# Designing a minibinder for a GIY-YIG domain protein

How can a small helical protein grip a loop in which greasy side chains sit among acidic ones? Covering nonpolar surface is generally favorable, but charges and backbone groups that lose their water need new partners. This is the problem posed by a site on a GIY-YIG domain-containing protein from Planctomycetota.

Target sequence, possibly one domain of the protein: MSRISTVKFTGKSGVAYPFDVYPYDMFWDEGMAGVYFVSNRHKAKTKKFTHQSLLIGETGDMQREFREHPKSGELTKLKANMICVCRKNSPEQRKKIAEDLIAAYEPPCN

Starting binder, 64 residues: MSMSREEMEKYQRNRPYVKEVIRRMRAKGMTNEEIKAFAIEPHERMGSPNSLILQIVFEILAED

Predicted starting complex, target first:
């Protein structure tokens, strides 16, 4: 699937990370590694799209991570509609990015 | 050309996954044409290994 858009999310460190925006239900390839930012994307006051953060983490395999995610029920109740991804092969870089974003956004489903 | 054991195993684990994603898309009101478009773009952008995913999407949609 082509990404719906791109977006930058700024961590507590002040670093802005580029993310590709995908619908929550999509066809993930096996072994796609990345930092994920699950959001409710909506129009704030009908002018611009806003991403309310819901869950931030990292994985070595997006398909495995979201195929049967343990928090899928909670995410549905909070109107999750997007999984934004920052692709990184290094587990150390993924964890650092995820921690920086979690510190900035304090997502409710973490 | 026959599939290797590894290719058959990959097919068998991905077919139920693709079927479930399609079910969720249909539950949200997506048509078969919308689902096809949604699957094709990653294959075109990435080039592989999405070809198995795309193959499975077309197989399942042709059955219904």
């Amino acid at each position: 699937m082509s990404r719906i858009s791109t977006v930058k999310f700024t961590g507590k460190s002040g670093v802005a990370y580029p993310f590709d925006v995908y619908p929550y239900d999509m066809f993930w390839d096996e072994g796609m590694a990345g930092v994920y930012f699950v959001s409710n994307r909506h129009k704030a006051k009908t002018k611009k799209f806003t991403h309310q953060s819901l869950l931030i983490g990292e994985t070595g395999d997006m398909q495995r991570e979201f195929r049967e995610h343990p928090k899928s029920g909670e995410l549905t109740k909070l109107k999750a509609n997007m999984i934004c991804v920052c692709r990184k092969n290094s587990p150390e870089q993924r964890k650092k990015i995820a921690e920086d974003l979690i510190a900035a956004y304090e997502p409710p489903c973490n | 050309m026959s599939m290797s054991r590894e290719e058959m195993e990959k097919y068998q684990r991905n077919r139920p996954y693709v079927k479930e994603v399609i079910r969720r898309m249909r539950a949200k009101g997506m048509t078969n044409e919308e689902i096809k478009a949604f699957a094709i773009e990653p294959h075109e952008r990435m080039g592989s290994p999405n070809s198995l995913i795309l193959q499975i999407v077309f197989e399942i949609l042709a059955e219904d």

Every complex here is a model, and every binding outcome is a prediction rather than a measurement. Each candidate makes one swap in the incumbent, the best binder so far, and is judged against it.

## Around target Glu30 and Phe27

What does p.Asn14Ser do in the binder's first helix?

Result: It is predicted to impair binding. Asn14 lies against target Glu30 and hydrogen-bonds to it and to Gln63. Serine, probably too short for this job, only grazes Gln63. Binder Arg13 also loses its backbone hydrogen bond to target Arg67.

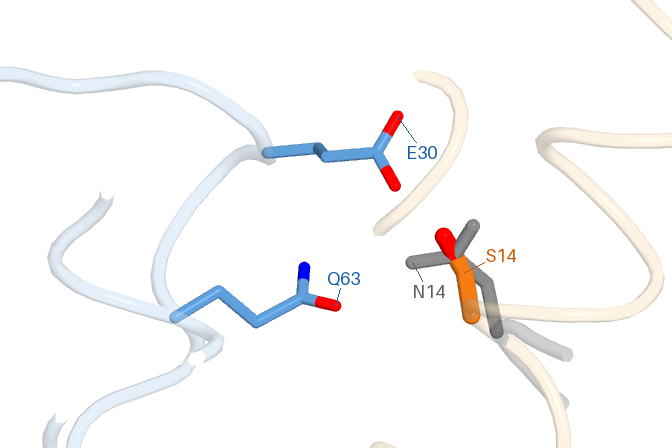
The p.Asn14Ser swap beside target Glu30 and Gln63, with the old side chain gray, the new one orange and target residues blue. In every panel, a dashed line is a polar contact in that particular model; the text follows the consensus of the predictions, so the two can differ.

How does p.Ile35Val fare in helix 2?

Result: Predicted binding is essentially unchanged. Both side chains touch target Phe27, so isoleucine's extra carbon seems dispensable. The starting binder remains the incumbent.

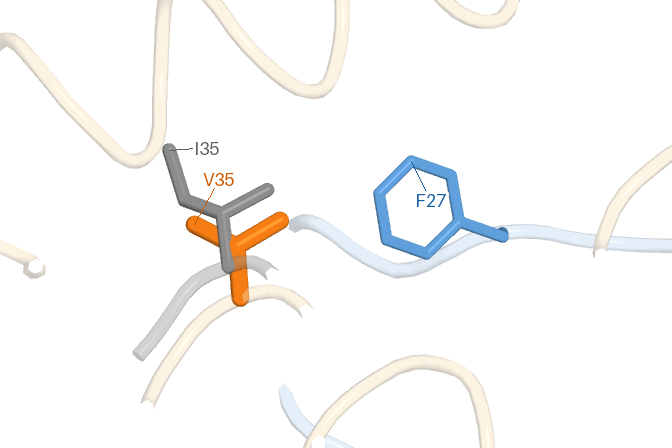
The p.Ile35Val swap next to target Phe27.

Back in helix 1, what follows from p.Asn14Met?

Result: This candidate is expected to be a weaker binder. Methionine reaches target Glu30 but cannot reproduce the amide's hydrogen bonds, suggesting that length alone is insufficient. Binder Arg24 loses its salt bridge to target Asp25, although binder Lys10 gains one to Asp29.

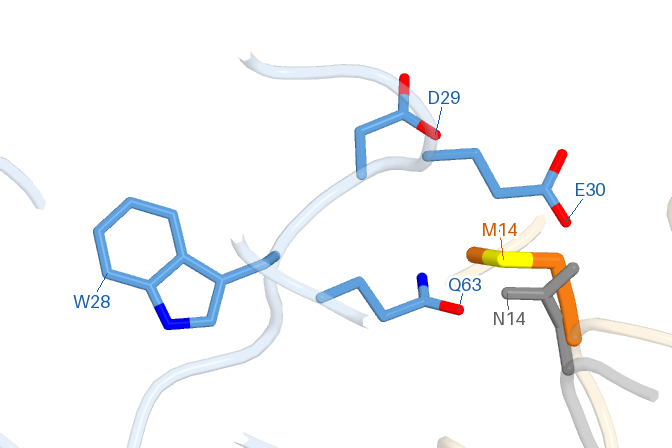
The p.Asn14Met swap with target Trp28, Asp29, Glu30 and Gln63.

What is the effect of p.Ala39Gln in helix 2?

Result: The swap is a predicted loss. Glutamine keeps alanine's contact with target Phe27 and adds a hydrogen bond to its backbone, while binder Arg24 eases away from target Asp25. The mostly added contacts do not explain the outcome; burying a larger, polar group may carry a cost.

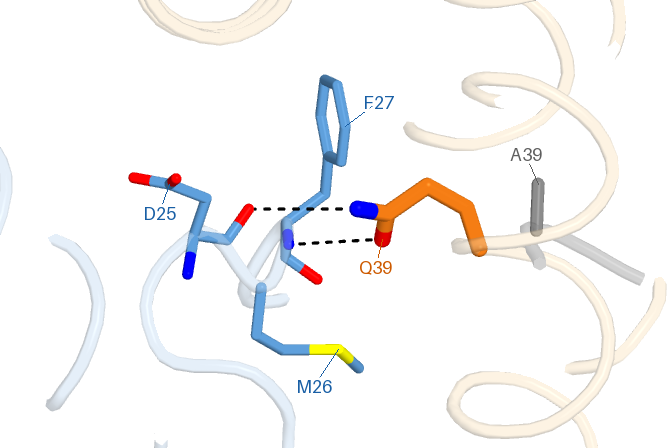
The p.Ala39Gln swap beside target Asp25, Met26 and Phe27.

Where does p.Ile35Met leave the design?

Result: It is predicted to improve binding and becomes the incumbent. Methionine only brushes target Phe27, which isoleucine rests against, so contacts do not account for the gain. An unbranched, flexible side chain may suit this helix better than isoleucine or valine.

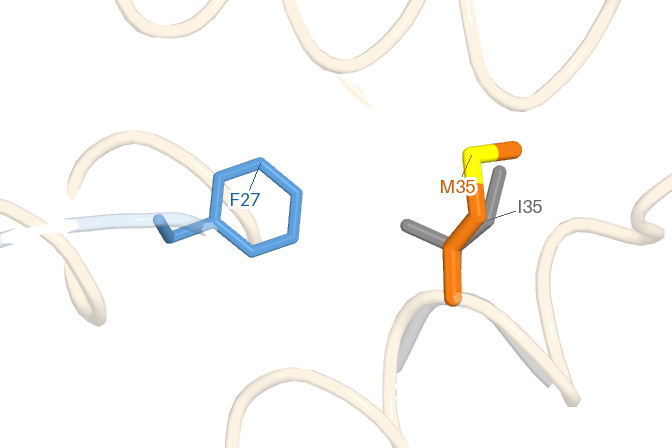
The p.Ile35Met swap near target Phe27.

## The target's Asp25 to Phe27 stretch

With binder Met35 in place, what does p.Met25Leu do in helix 1?

Result: A stronger binder is expected, and Leu25 is carried forward. Leucine keeps methionine's contact with target Phe27. Binder Met35 now settles against that ring, and binder Phe38 against target Met26 and Phe27. A more compact side chain may let these neighbors close in.

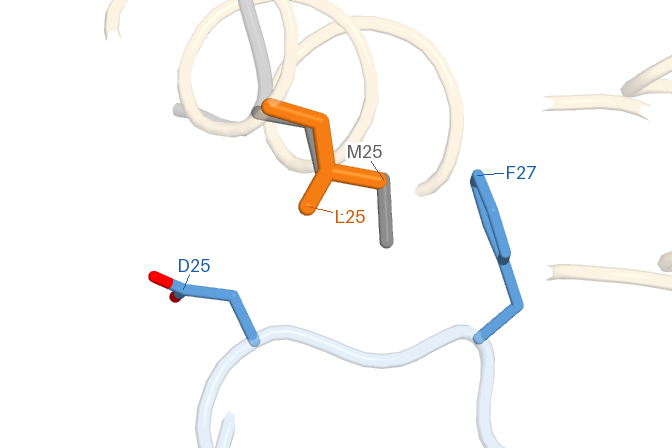
The p.Met25Leu swap with target Asp25 and Phe27.

One helical turn earlier, how does p.Val21Tyr fare?

Result: It is predicted to impair binding severely. Tyrosine keeps valine's contacts with target Met26 and Phe27 and hydrogen-bonds to the Asp25 backbone. However, binder Tyr17 loses its bond to the target Met26 backbone, and binder Arg24 its salt bridge to Asp25. The large ring probably displaces its neighbors.

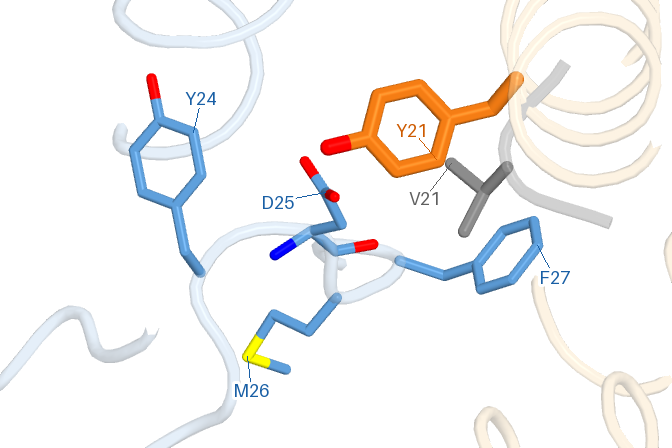
The p.Val21Tyr swap among target Tyr24, Asp25, Met26 and Phe27.

What happens with p.Phe38His in helix 2?

Result: This is a predicted gain, and His38 joins Leu25 and Met35 in the incumbent. Phenylalanine lies against target Pro23, Asp25, Met26 and Phe27. Histidine retains Pro23 and Phe27 and hydrogen-bonds to the Asp25 backbone. A ring that can also satisfy a backbone group appears to suit this partly polar spot, even though binder Val21 loses touch with target Met26.

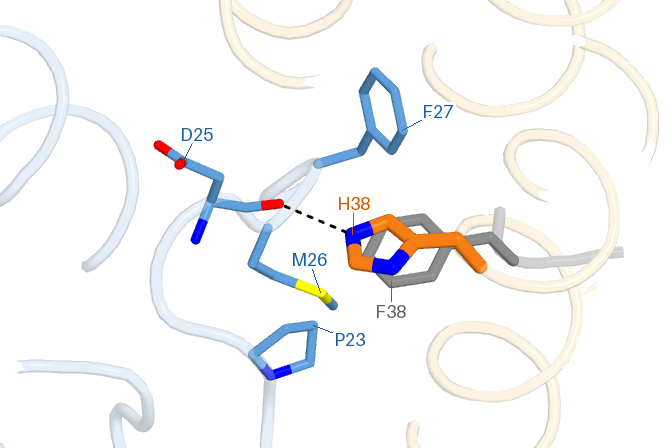
The p.Phe38His swap with target Pro23, Asp25, Met26 and Phe27.

## The target's strands and adjoining loop

Farther along helix 2, what does p.Arg45Lys do?

Result: Predicted binding stays about level, so Arg45 is kept. Arginine hydrogen-bonds to the backbones of target Ser5 and Val21 and touches Ser5 and Tyr22. Lysine instead meets target Ile4 and forms a salt bridge with Asp20. The two arrangements seem to be of similar value.

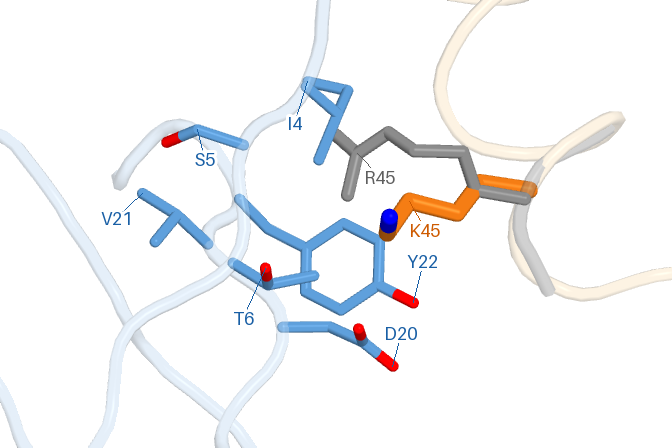
The p.Arg45Lys swap near target Ile4, Ser5, Asp20, Val21 and Tyr22.

Returning to helix 1, how does p.Leu25Val compare?

Result: No appreciable change in binding is predicted. Leucine touches target Asp25 and Phe27, whereas valine reaches only Asp25. Direct contact with the ring appears optional from this position.

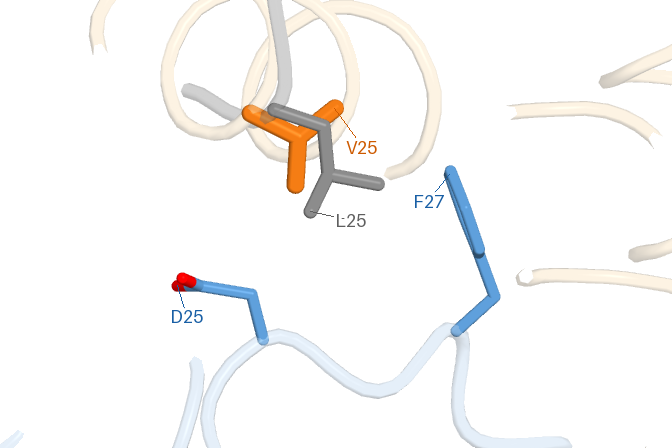
The p.Leu25Val swap beside target Asp25 and Phe27.

And p.Leu25Ile?

Result: The candidate scores about even with the incumbent, which keeps Leu25. Isoleucine preserves both target contacts, Asp25 and Phe27. Taken together, the variants suggest that this position prefers a compact, branched aliphatic group to methionine, with exact shape mattering little.

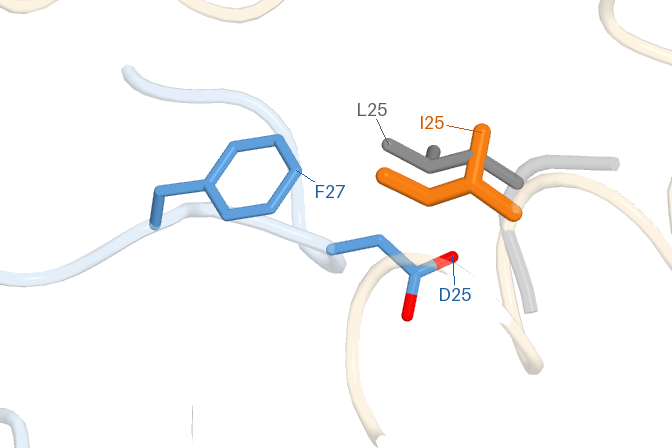
The p.Leu25Ile swap beside target Asp25 and Phe27.

What comes of p.Ile22Pro, also in helix 1?

Result: A much weaker binder is expected. Proline still touches target Phe27, as isoleucine does, but binder Met35 loses the ring. Proline has no backbone NH to donate, so distortion of the helix is a likely cause.

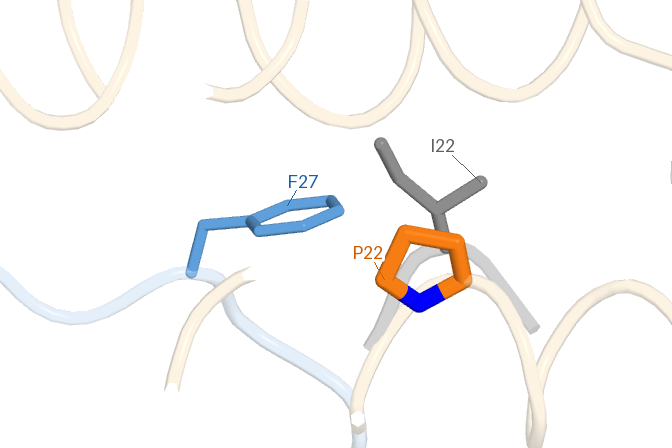
The p.Ile22Pro swap next to target Phe27.

How does the same helix respond to p.Tyr17His?

Result: The predicted loss is large. Tyrosine hydrogen-bonds to the backbones of target Met26 and Trp28 while resting against Gln63 and Arg67. Histidine engages only Arg67, touching it and bonding to its backbone, and is probably too short to link loop and helix. Binder Arg13 and Arg45 also end up near like charges, target Arg67 and Arg3.

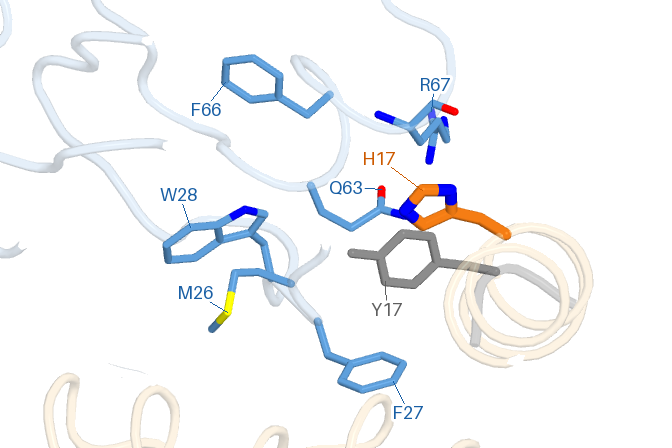
The p.Tyr17His swap with target Met26, Phe27, Trp28, Gln63 and Arg67.

## Helices 2 and 3 against the target

What does p.Glu41Ala do in helix 2?

Result: It is predicted to be roughly neutral and is not adopted. Glutamate only skims target Ser2, and alanine has no lasting contact. Binder Arg45 slips off target Tyr22, apparently at little cost. Position 41 looks peripheral.

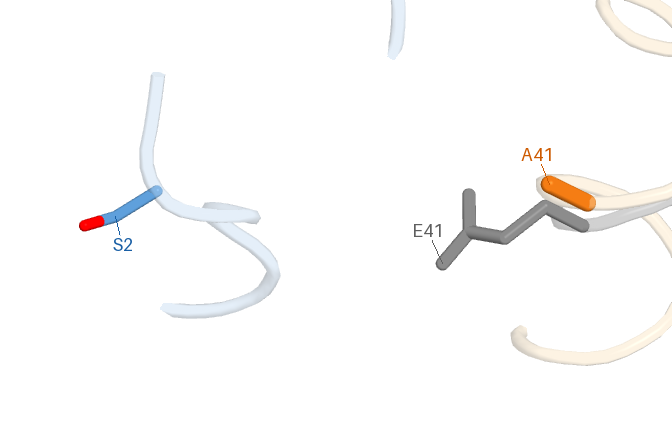
The p.Glu41Ala swap near target Ser2.

How does p.Met35Trp fare?

Result: The candidate scores far below the incumbent. Tryptophan touches target Phe27, as methionine does, but binder His38 loses that ring and binder Ser51 its hydrogen bond to target Asp29. A position that accepts valine, isoleucine and methionine probably lacks room for an indole.

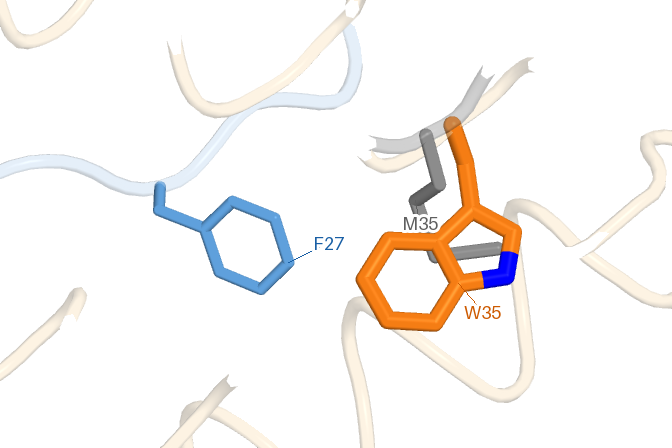
The p.Met35Trp swap next to target Phe27.

Near the end of helix 2, what is the effect of p.Met46His?

Result: It is predicted to impair binding sharply. Met46 nestles among target Tyr22, Met26 and Met32, and its backbone hydrogen-bonds to Arg87. Histidine keeps only Tyr22, to which it adds a hydrogen bond. A rigid, polar ring seems poorly matched to this greasy patch.

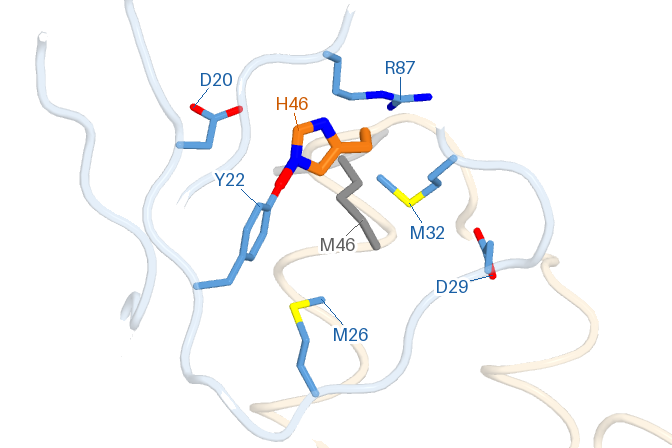
The p.Met46His swap with target Tyr22, Met26, Met32 and Arg87.

In helix 3, what follows from p.Val57Tyr?

Result: The swap brings a large predicted loss. Tyrosine takes over valine's contact with target Phe27, but binder Val18 and Ile22 both lose the ring, and binder Tyr17 loses its bond to the target Met26 backbone. The extra bulk likely disrupts the pocket, and new polar contacts elsewhere do not compensate.

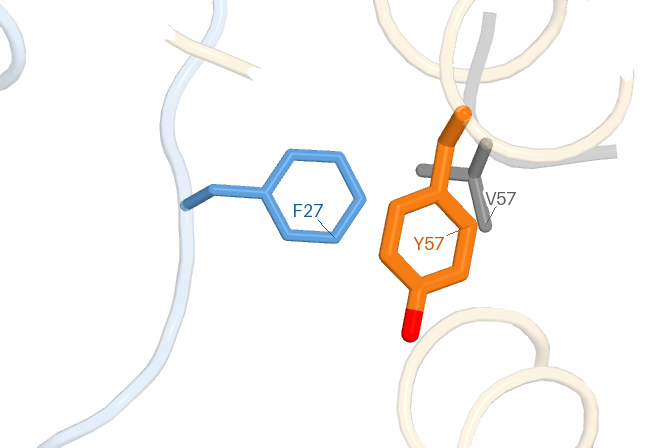
The p.Val57Tyr swap next to target Phe27.

What about p.Met46Leu in helix 2?

Result: A weaker binder is expected. Leucine keeps target Tyr22, Met32 and the bond to Arg87, and gains contact with Trp28 and Arg87, but misses Met26. As with histidine here, binder Met35 loses target Phe27 and binder His43 its bond to that residue's backbone. Nonpolar character seems to help, but methionine's reach and flexibility may matter too.

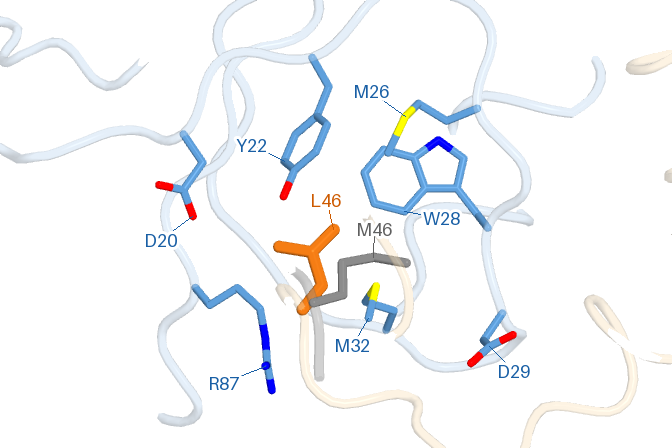
The p.Met46Leu swap among target Tyr22, Met26, Trp28, Met32 and Arg87.

## The Glu30 and Gln63 edge of the target

How does p.Asn14Thr compare in helix 1?

Result: It is predicted to impair binding heavily. Like serine, threonine gives up the hydrogen bonds to target Glu30 and Gln63 and only grazes the latter. Binder His43 also loses its hold on target Phe27 and Asp29. The amide appears hard to replace, and threonine's branching, awkward in helices, may add to the penalty.

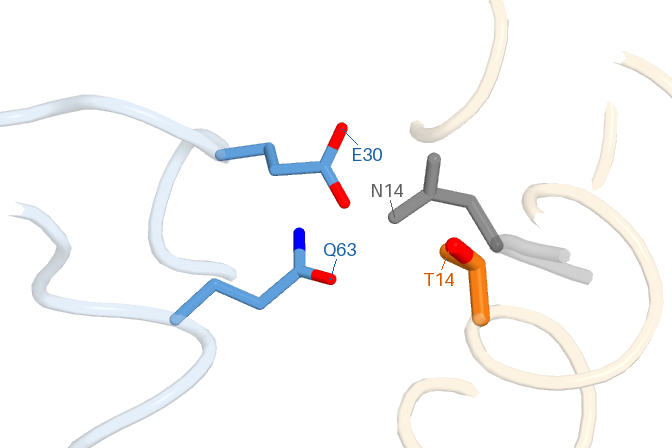
The p.Asn14Thr swap beside target Glu30 and Gln63.

## The whole interface

The best design combines p.Ile35Met, p.Met25Leu and p.Phe38His. It scores far above the starting binder, and its interface is predicted with confidence.

Final sequence: MSMSREEMEKYQRNRPYVKEVIRRLRAKGMTNEEMKAHAIEPHERMGSPNSLILQIVFEILAED

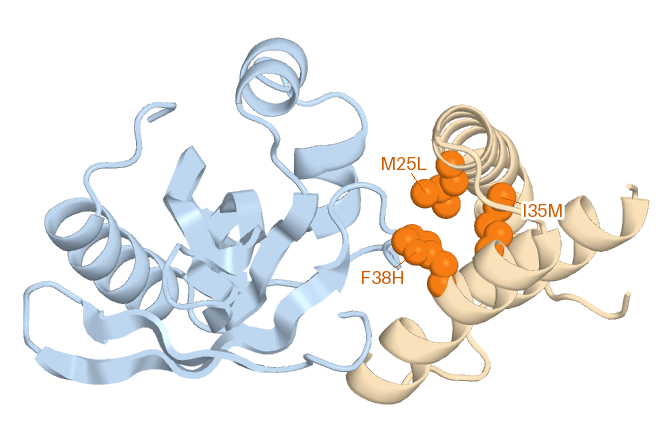
The final complex, with the target pale blue, the binder pale orange and side chains that differ from the start as orange spheres.

The predictions favor enclosing target Phe27 in modestly sized nonpolar side chains from all three binder helices: Val18, Val21, Ile22, Leu25, Met35, Ala39, Ile53 and Val57. Position 25 does well with any branched aliphatic residue tried, and position 35 does best with methionine. Binder Met46 adds a flexible nonpolar contact with target Tyr22, Met26 and Met32.

Around this core, the models favor polar groups of the right reach: binder Asn14 for target Glu30 and Gln63, Tyr17 for the Met26 and Trp28 backbones, and His38 for the Asp25 backbone. Binder Arg13, Arg24 and Lys28 pair with the target's acids. Position 45 accepts arginine or lysine, and position 41 can spare its glutamate.

The predictions argue against large aromatics at binder positions 21, 35 and 57, proline at 22, glutamine at 39, and the replacements tried for Asn14, Tyr17 and Met46. A new hydrogen bond looks most useful when it leaves the surrounding interface largely intact.